Q: The target is a response regulator receiver domain protein from Bacteriovoracales.

Target sequence: MSENKRPNILVIDDSSDMLDLMNHYLTKGEIGEYQLFSNEYHALNYLVKEKVDLVIIDVFLDSITGFQVGKILRNLLQVNVPIIYISSHNNCLKEFYQQDQRNSYFMNKPFDQNTFLGVVKNMMDPKAA

Starting minibinder: MTNKELIEYYKEEMKKAGVPEEDFDQIFWETGADFDDEFGENFEEDFEKKFKERLKKYLEKKQ

This is the structural model for those sequences.
């Protein structure tokens, strides 16, 4: 039954402290299941094999940027689920507005639990689609 | 061609070229990161051209 389906949320951030924080916030929000990746290539390989309902991506990653991951998702993989980009650098907001913004949102660090969960829940709300 | 089939095809090409497996993701996903066109009828030709260029540069560096 569709009502028994738990959302599967994928998070990409090469900072273990940020992954721990977001894991804590997501657990407190009781939203669904979480897949946490510190390596963007491992995350992309997972996305080829598994369905996710939301992707949260830090803009600054080790090999390619979070915006480049988003481009791969939309253009190469045809994955159209919601994307939340996170960054501590305000210059990235200008770059976000230059991207394909379909079903996407940008969130500055730092953020608290209520702000984070509010954005996550809003992006996954069927009425927002 | 599914995403799984696409990836397996290019991994086999890299294996034939002697690329070690730890470098497969870098070559493949960086090619995808440079691809600006939306998915269309020229996708396979354009992606393969970009892939071959990146693979060639990779192999030249290994020499």
């Amino acid at each position: 039954m569709s009502e028994n389906k738990r959302p599967n949320i994928l998070v990409i951030d090469d900072s273990s402290d940020m992954l721990d924080l977001m894991n804590h916030y997501l657990t407190k929000g009781e939203i669904g299941e979480y897949q946490l990746f510190s390596n963007e290539y491992h995350a992309l390989n997972y996305l080829v094999k598994e369905k996710v309902d939301l992707v949260i991506i830090d803009v600054f990653l080790d090999s390619i940027t979070g915006f480049q991951v988003g481009k791969i998702l939309r253009n190469l993989l045809q994955v159209n689920v919601p994307i939340i980009y996170i960054s501590s650098h305000n210059n990235c907001l200008k770059e976000f507005y230059q991207q394909d913004q379909r079903n996407s949102y940008f969130m500055n660090k730092p953020f608290d639990q209520n702000t984070f969960l509010g954005v996550v829940k809003n992006m996954m709300d069927p009425k927002a689609a | 061609m599914t995403n799984k089939e696409l990836i397996e095809y290019y991994k086999e090409e890299m294996k034939k070229a002697g690329v070690p497996e730890e470098d497969f993701d870098q070559i493949f996903w960086e090619t995808g990161a440079d691809f600006d066109d939306e998915f269309g009828e020229n996708f396979e030709e354009d992606f393969e051209k970009k892939f071959k260029e990146r693979l060639k540069k990779y192999l030249e560096k290994k020499q």

A: Every structure and effect described here comes from computation, not measurement.

Q: The first step is Phe28Leu+Trp29Tyr. Binder Phe28 rests on target Leu76, while Trp29 lies against target Tyr41, Leu44, Asn45, Val48, Ile72, Leu76 and Leu77 and hydrogen-bonds to Asn45. How does the variant's predicted binding compare with the reference, the best design so far?

A: Far behind, with no reliable binding position. Smaller side chains probably underfill this largely hydrophobic patch, though either mutation could be responsible.

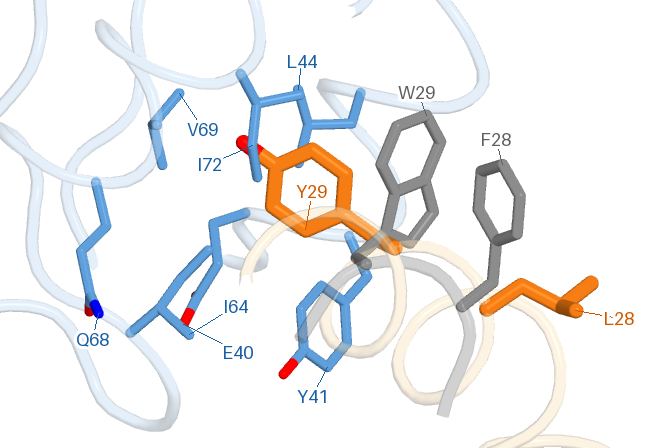
Trp29Tyr and Phe28Leu overlaid on the earlier pose near target Tyr41, Leu44 and Ile72, with old side chains gray, new ones orange and target residues blue. The close-ups each come from a single predicted structure, whose polar contacts are dashed; the description keeps to bonds found in a majority of the models.

Q: Binder Phe39, in a loop, touches target Gln78. True or false: Phe39Ser would cost predicted binding.

A: False; it gains binding and becomes the reference. Ser39 makes no lasting target contact, so the contacts leave the gain unexplained.

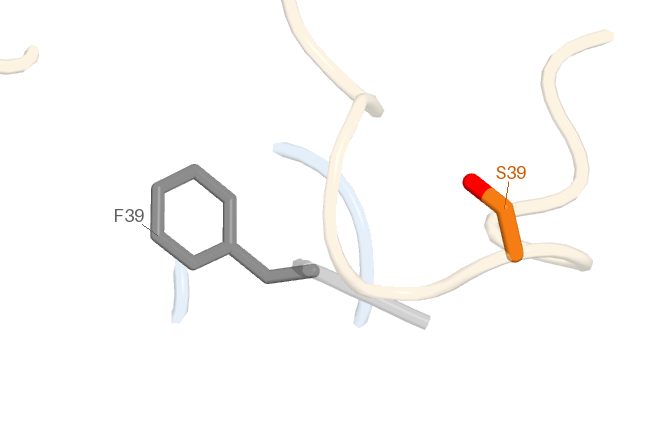
Phe39Ser, with the old binder overlaid on the new pose and no target residue close enough to show.

Q: Binder Phe28 and Phe47 both lean on target Leu76. Does Phe28His+Phe47Ala improve predicted binding?

A: No, it is a large regression, with no dependable pose. A polar ring and a methyl group are probably poor partners for the leucine, and may also weaken the binder's core.

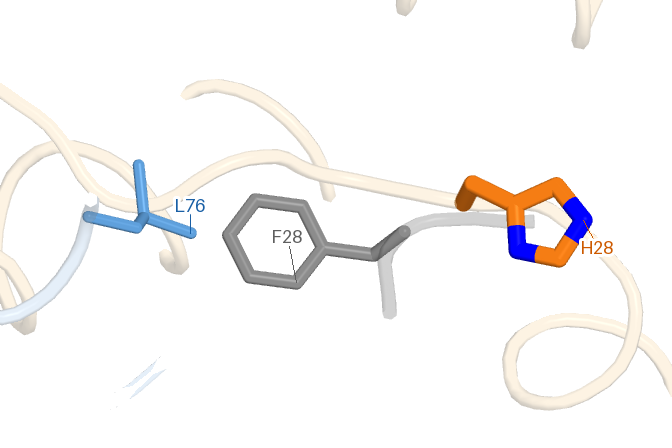
Phe28His overlaid on the earlier pose beside target Leu76.

Q: Binder Asn3 touches target Leu77 and hydrogen-bonds to its backbone; Asp25 lies against target Tyr41 and hydrogen-bonds to Asn45. What is the net predicted effect of Asn3Ser+Asp25Ile?

A: A large loss, and the binder's placement is uncertain. Serine may be too short for the first bond, and isoleucine cannot make the second.

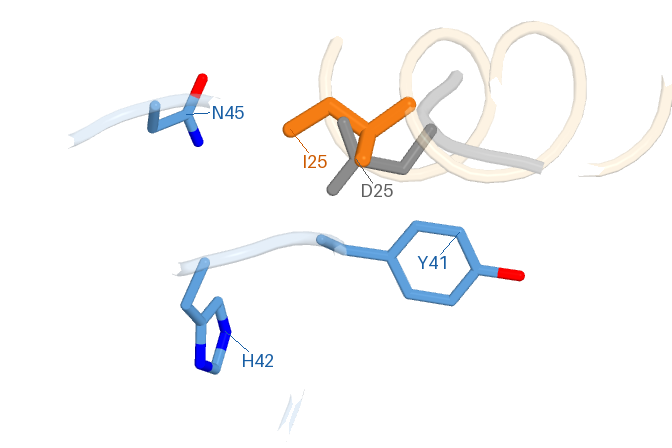
Asp25Ile near target Tyr41, His42 and Asn45.

Q: Asp25Thr alone alters that same partner of target Tyr41 and Asn45. Where does its predicted binding stand?

A: Far behind the reference, again without a trustworthy pose. Threonine is polar, but its short, branched side chain may not reach Asn45.

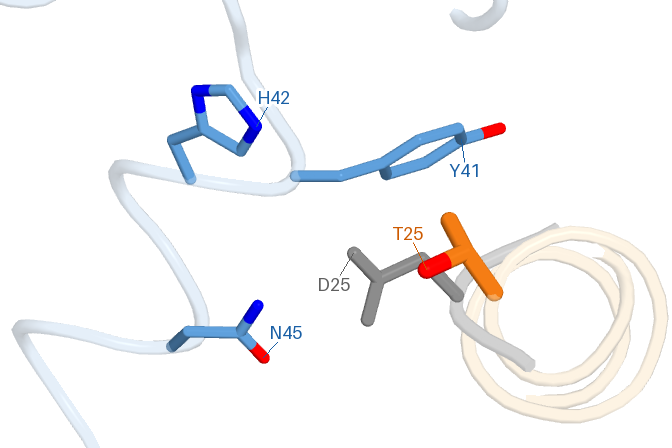
Asp25Thr near target Tyr41, His42 and Asn45.

Q: Binder Trp29 spans the target patch around Leu44, Val48 and Ile72 and bonds to Asn45. Might Trp29Val be expected to bind more poorly?

A: Yes, far more poorly, and no convincing pose emerges. Hydrophobicity alone seems insufficient: valine lacks the indole's breadth and its hydrogen-bond donor.

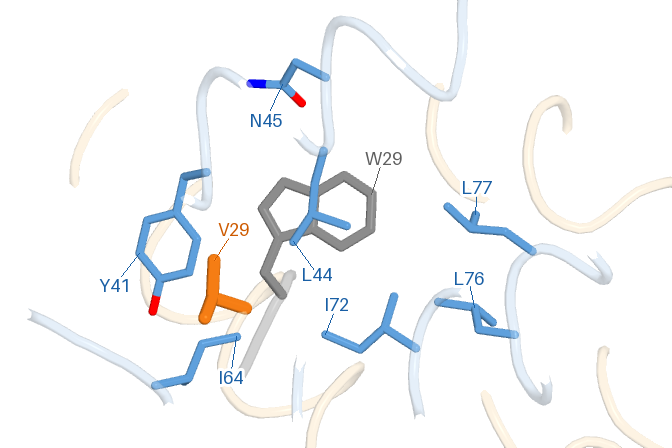
Trp29Val overlaid on the earlier pose near target Tyr41, Leu44, Asn45 and Ile72.

Q: Binder Leu6 grazes target Leu76. Binder Ala33 sits against target Ile64 and Gln68, its backbone bonded to Lys71. How does Leu6Glu+Ala33Ser stack up in predicted binding?

A: Far behind. Glu6 has no stable contact, and Ser33 touches target Gln68 and Ile72. Binder Asp37 gains a bond to target Asn75, but binder Asp36 loses its salt bridge to target Lys71. Added polarity near hydrophobic surfaces may be the problem.

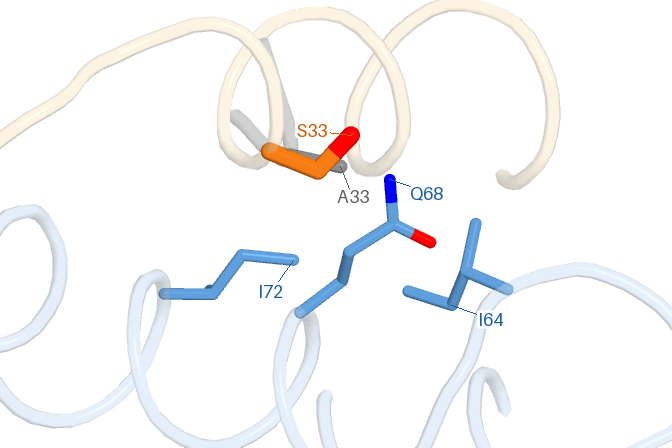
Ala33Ser near target Ile64, Gln68 and Ile72.

Q: Binder Asn3 bonds to target Leu77, while Ile7 and Phe47 touch target Val48 and Leu76, respectively. True or false: Asn3Tyr+Ile7Gln+Phe47Ala would cost predicted binding.

A: True, binding is lost. Tyr3 meets target Leu76 and Gln7 bonds to target Asn45, but the Leu77 bond disappears, and neither Ala47 nor binder Phe28 holds Leu76. The new contacts apparently cannot compensate.

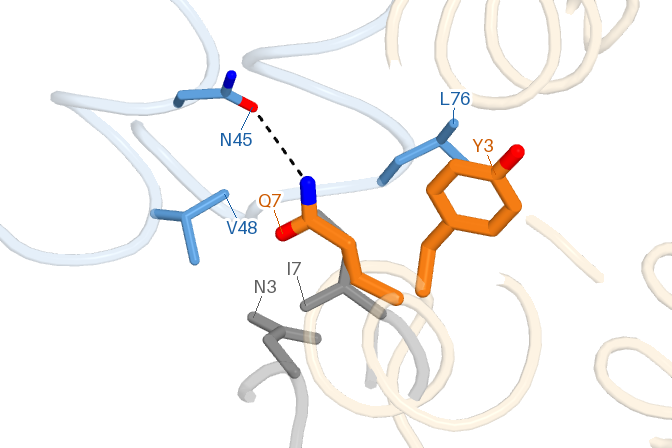
Asn3Tyr and Ile7Gln near target Asn45, Val48 and Leu76, with the old binder overlaid on the new pose.

Q: Binder Lys4 brushes target Val48, and Phe28 rests on target Leu76. Is Lys4Gln+Phe28Trp a predicted improvement in binding?

A: No, a regression. Gln4 settles against target Val48 and Lys49, but Trp28 only skims Leu76. The larger ring may fit less well, though its effect is not isolated.

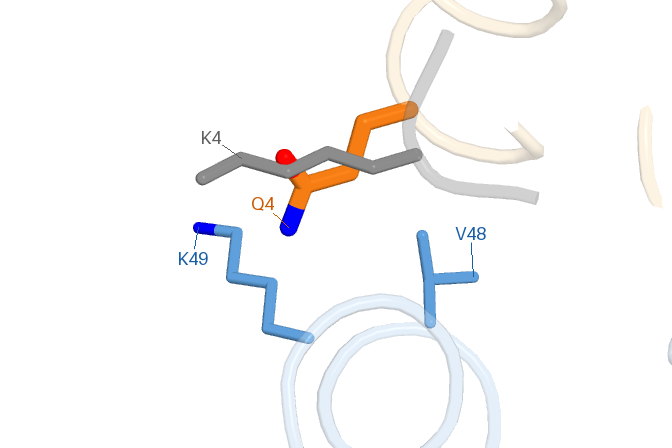
Lys4Gln beside target Val48 and Lys49.

Q: Binder Lys4 grazes target Val48, Asp25 engages target Tyr41 and Asn45, and Asp34 skims target Gln68 and Lys71. What is the net predicted effect of Lys4Tyr+Asp25Gln+Asp34Tyr?

A: A net loss in binding. Gln25 keeps both interactions, and the new tyrosines make only glancing contact. Binder Trp29 fits less closely against target Asn45, perhaps nudged by the longer glutamine.

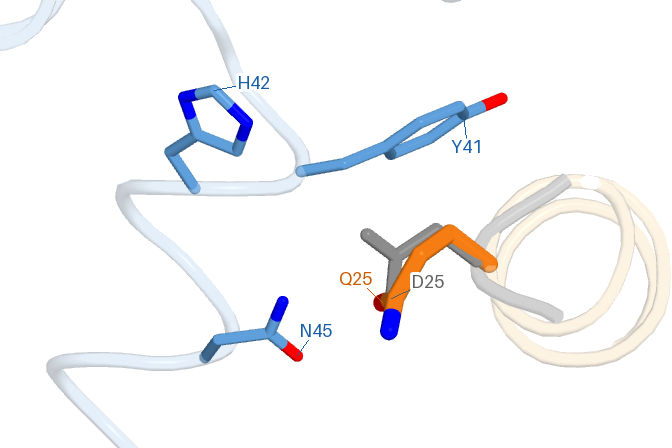
Asp25Gln near target Tyr41, His42 and Asn45.

Q: Asp25Ala+Gly40Asp changes the binder's partner for target Tyr41 and Asn45, plus a loop glycine with no regular contact. Where does predicted binding stand?

A: Far behind the reference. Ala25 touches Tyr41 without bonding to Asn45, and Asp40 stays off the target. The pose shifts, and binder Trp29 loses both Tyr41 and Asn45, suggesting that Asp25 helps position it, though replacing the flexible glycine could contribute.

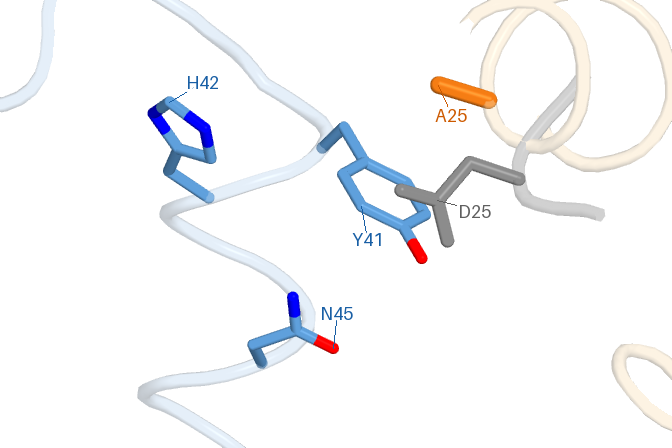
Asp25Ala near target Tyr41, His42 and Asn45.

Q: Binder Gln26 brushes target Tyr41, Glu30 brushes target Tyr41 and Ile64, and Lys62 has no persistent contact. Might Gln26Glu+Glu30Lys+Lys62Asn be expected to bind more poorly?

A: No; it should bind better, and becomes the reference. Glu26 hydrogen-bonds to Tyr41, Lys30 lies against Ile64, and Asn62 stays off the target. A carboxylate suits a tyrosine hydroxyl, and lysine's hydrocarbon stem suits isoleucine, but no single mutation can be credited.

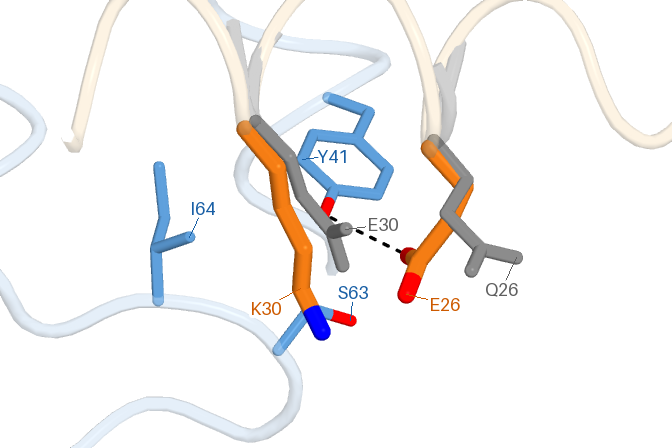
Glu30Lys and Gln26Glu near target Tyr41, Ser63 and Ile64.

Q: Binder Asn3 and Asp25 bond to target Leu77 and Asn45, respectively. How does Asn3Pro+Asp25Thr compare in predicted binding?

A: It falls far behind. Pro3 still touches Leu77 and Thr25 touches target Tyr41, but both bonds vanish, probably loosening the interface. Binder Glu26 and Lys30 also lose their new contacts.

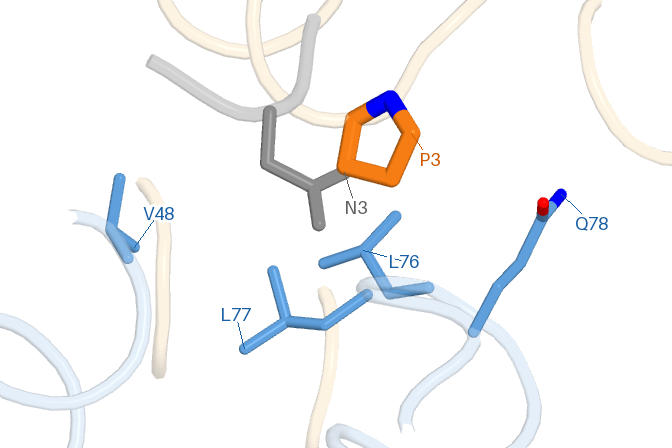
Asn3Pro near target Val48, Leu76, Leu77 and Gln78.

Q: Binder Ile7 touches target Val48, and Asp25 engages target Tyr41 and Asn45. True or false: Ile7Arg+Asp25Asn would cost predicted binding.

A: False; binding is roughly retained, and the reference stays. Asn25 preserves both interactions, Arg7 touches Val48 and bonds to Asn45, and binder Glu26 loses its Tyr41 bond. Shape and hydrogen bonding may matter more than charge at binder position 25, although Arg7 could be compensating.

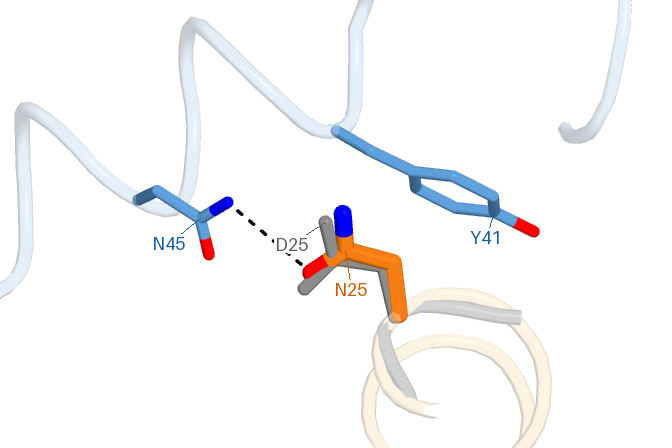
Asp25Asn beside target Tyr41 and Asn45.

Q: Binder Asp34 lightly touches target Gln68, Phe35 skims target Lys71 and Asn75, and Asp36 skims Asn75. Does Asp34Arg+Phe35Tyr+Asp36Trp improve predicted binding?

A: No, it regresses. Trp36 lies against Lys71 and Asn75, and binder Asp37 pairs with Lys71, but Arg34 and Tyr35 make no sustained contact. Binder Ala33 leaves target Ile72, so the added bulk may disturb the local fit.

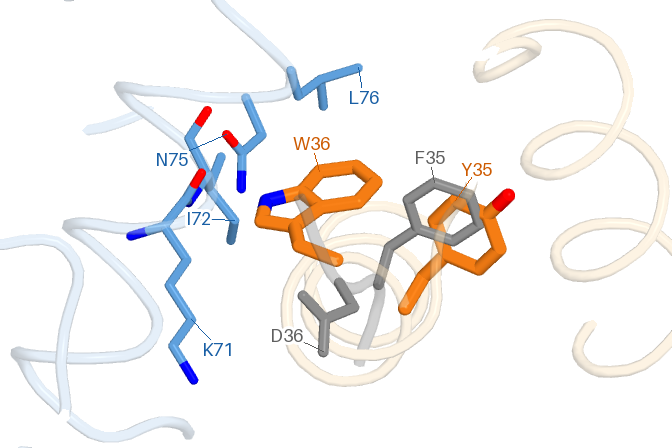
Asp36Trp and Phe35Tyr near target Lys71, Ile72, Asn75 and Leu76.

Q: Binder Gly32 grazes target Ile72 and Leu76, and Asp36 grazes target Asn75. What is the net predicted effect of Gly32Glu+Asp36His?

A: A net loss in binding. Glu32 presses on Ile72 and Leu76, and His36 on Ile72 and Asn75. Binder Phe28 loses Leu76, and Trp29 slips from target Asn45 and Leu77 toward Leu76. A charged side chain may crowd this hydrophobic spot.

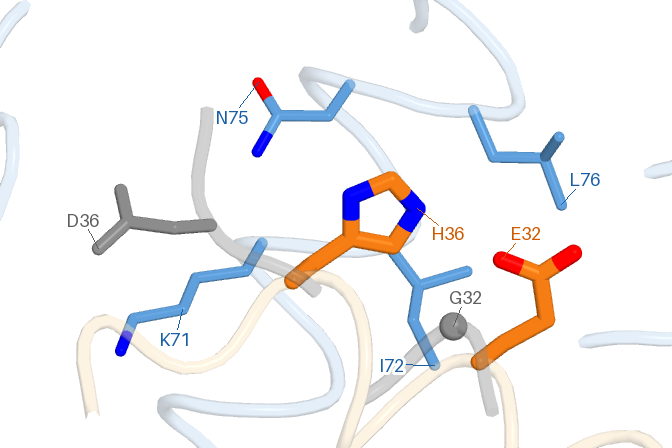
Asp36His and Gly32Glu near target Lys71, Ile72, Asn75 and Leu76.

Q: Asp25Thr now comes alone on the current reference, where Asp25 still engages target Tyr41 and Asn45. Where does predicted binding stand?

A: Far behind. Thr25 touches Tyr41 without bonding to Asn45, binder Glu26 loses its Tyr41 bond, and binder Trp29 sits less snugly against Asn45. Asp25 appears to steady its neighbors.

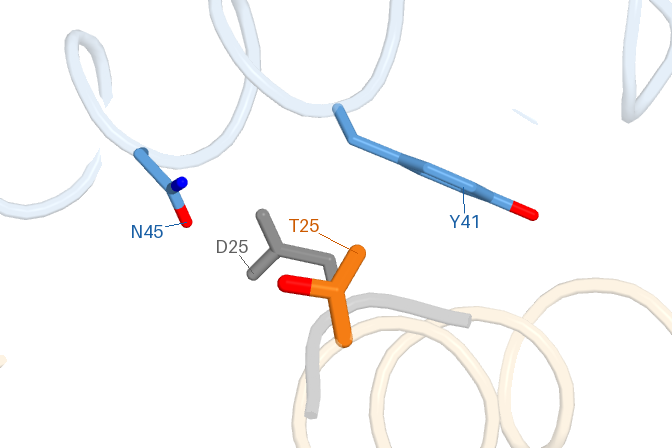
Asp25Thr beside target Tyr41 and Asn45.

Q: Binder Ile7 rests on target Val48, and Glu8 has no consistent contact. Might Ile7Leu+Glu8Asp be expected to bind more poorly?

A: No; better binding is expected, and it becomes the reference. Leu7 keeps the Val48 contact and Asp8 stays off the target. The contacts do not explain the gain, though leucine generally suits helices better than isoleucine.

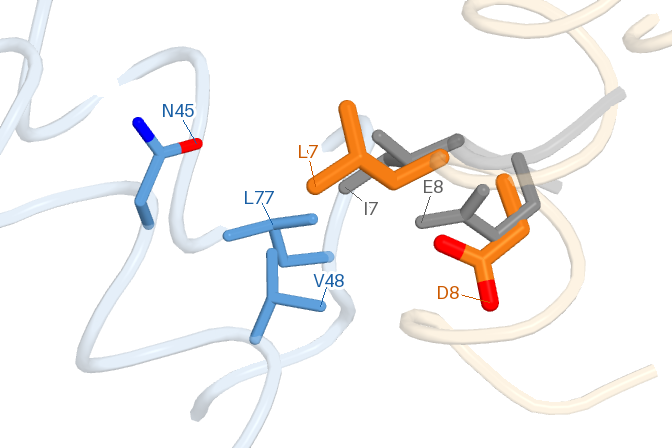
Ile7Leu and Glu8Asp near target Asn45, Val48 and Leu77.

Q: Binder Lys4 brushes target Val48, Asp25 engages target Tyr41 and Asn45, and Ser39 has no lasting contact. How does Lys4Glu+Asp25Thr+Ser39Gln stack up in predicted binding?

A: Far behind. Glu4 meets target Val48 and Lys49, while Gln39 touches target Gln78 and bonds to the backbone of target Leu76. Thr25 only skims its partners, and given its results alone, it is the likely cause.

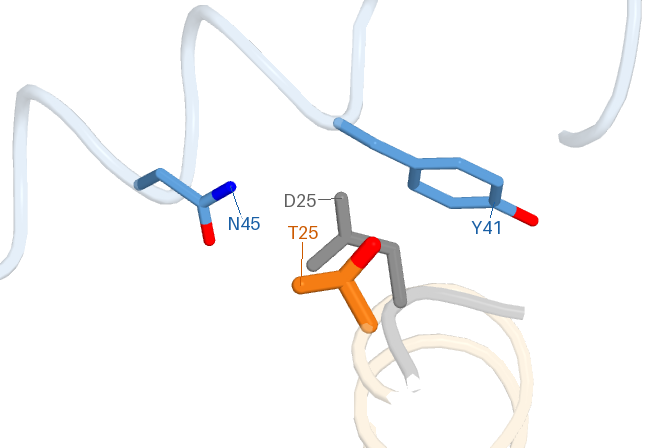
Asp25Thr beside target Tyr41 and Asn45.

Q: Which design is best overall?

A: The one carrying Ile7Leu+Glu8Asp+Gln26Glu+Glu30Lys+Phe39Ser+Lys62Asn. It is predicted to bind far better than the start, with a confidently modelled interface.

Final sequence: MTNKELLDYYKEEMKKAGVPEEDFDEIFWKTGADFDDESGENFEEDFEKKFKERLKKYLEKNQ

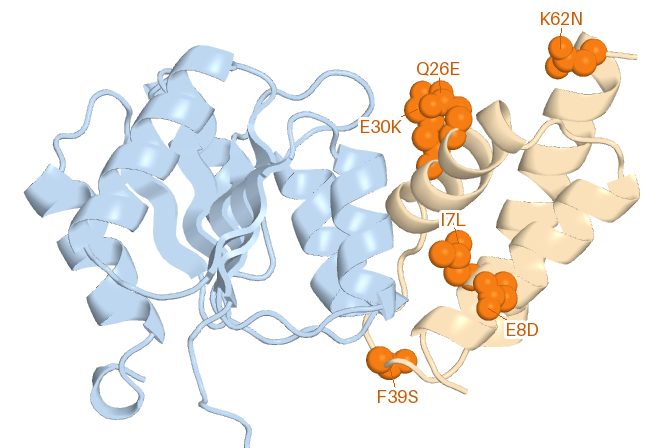
The final complex, with the target pale blue, the binder pale orange and side chains that differ from the start as orange spheres.

Q: What does this target want from a binder?

A: The predictions most clearly favor tryptophan at binder position 29, covering the target's hydrophobic patch and bonding to Asn45, and aspartate, or possibly asparagine, at 25, engaging target Tyr41 and Asn45.

With less certainty, since these positions changed only in combination, they favor binder Leu6, Phe28 and Phe47 around target Leu76, Leu7 on target Val48, and Asn3 bonded to the backbone of target Leu77. Binder Glu26 and Lys30 suit target Tyr41 and Ile64, while small residues at 32 and 33 and Asp36 suit the surface around target Lys71 and Ile72. Serine is preferred to phenylalanine at binder position 39.

They disfavor shrinking binder Trp29, placing branched or nonpolar residues at 25, and adding charge beside target Leu76 or bulk at binder positions 32 to 36. New peripheral contacts do not appear to repay disruption of the central ones.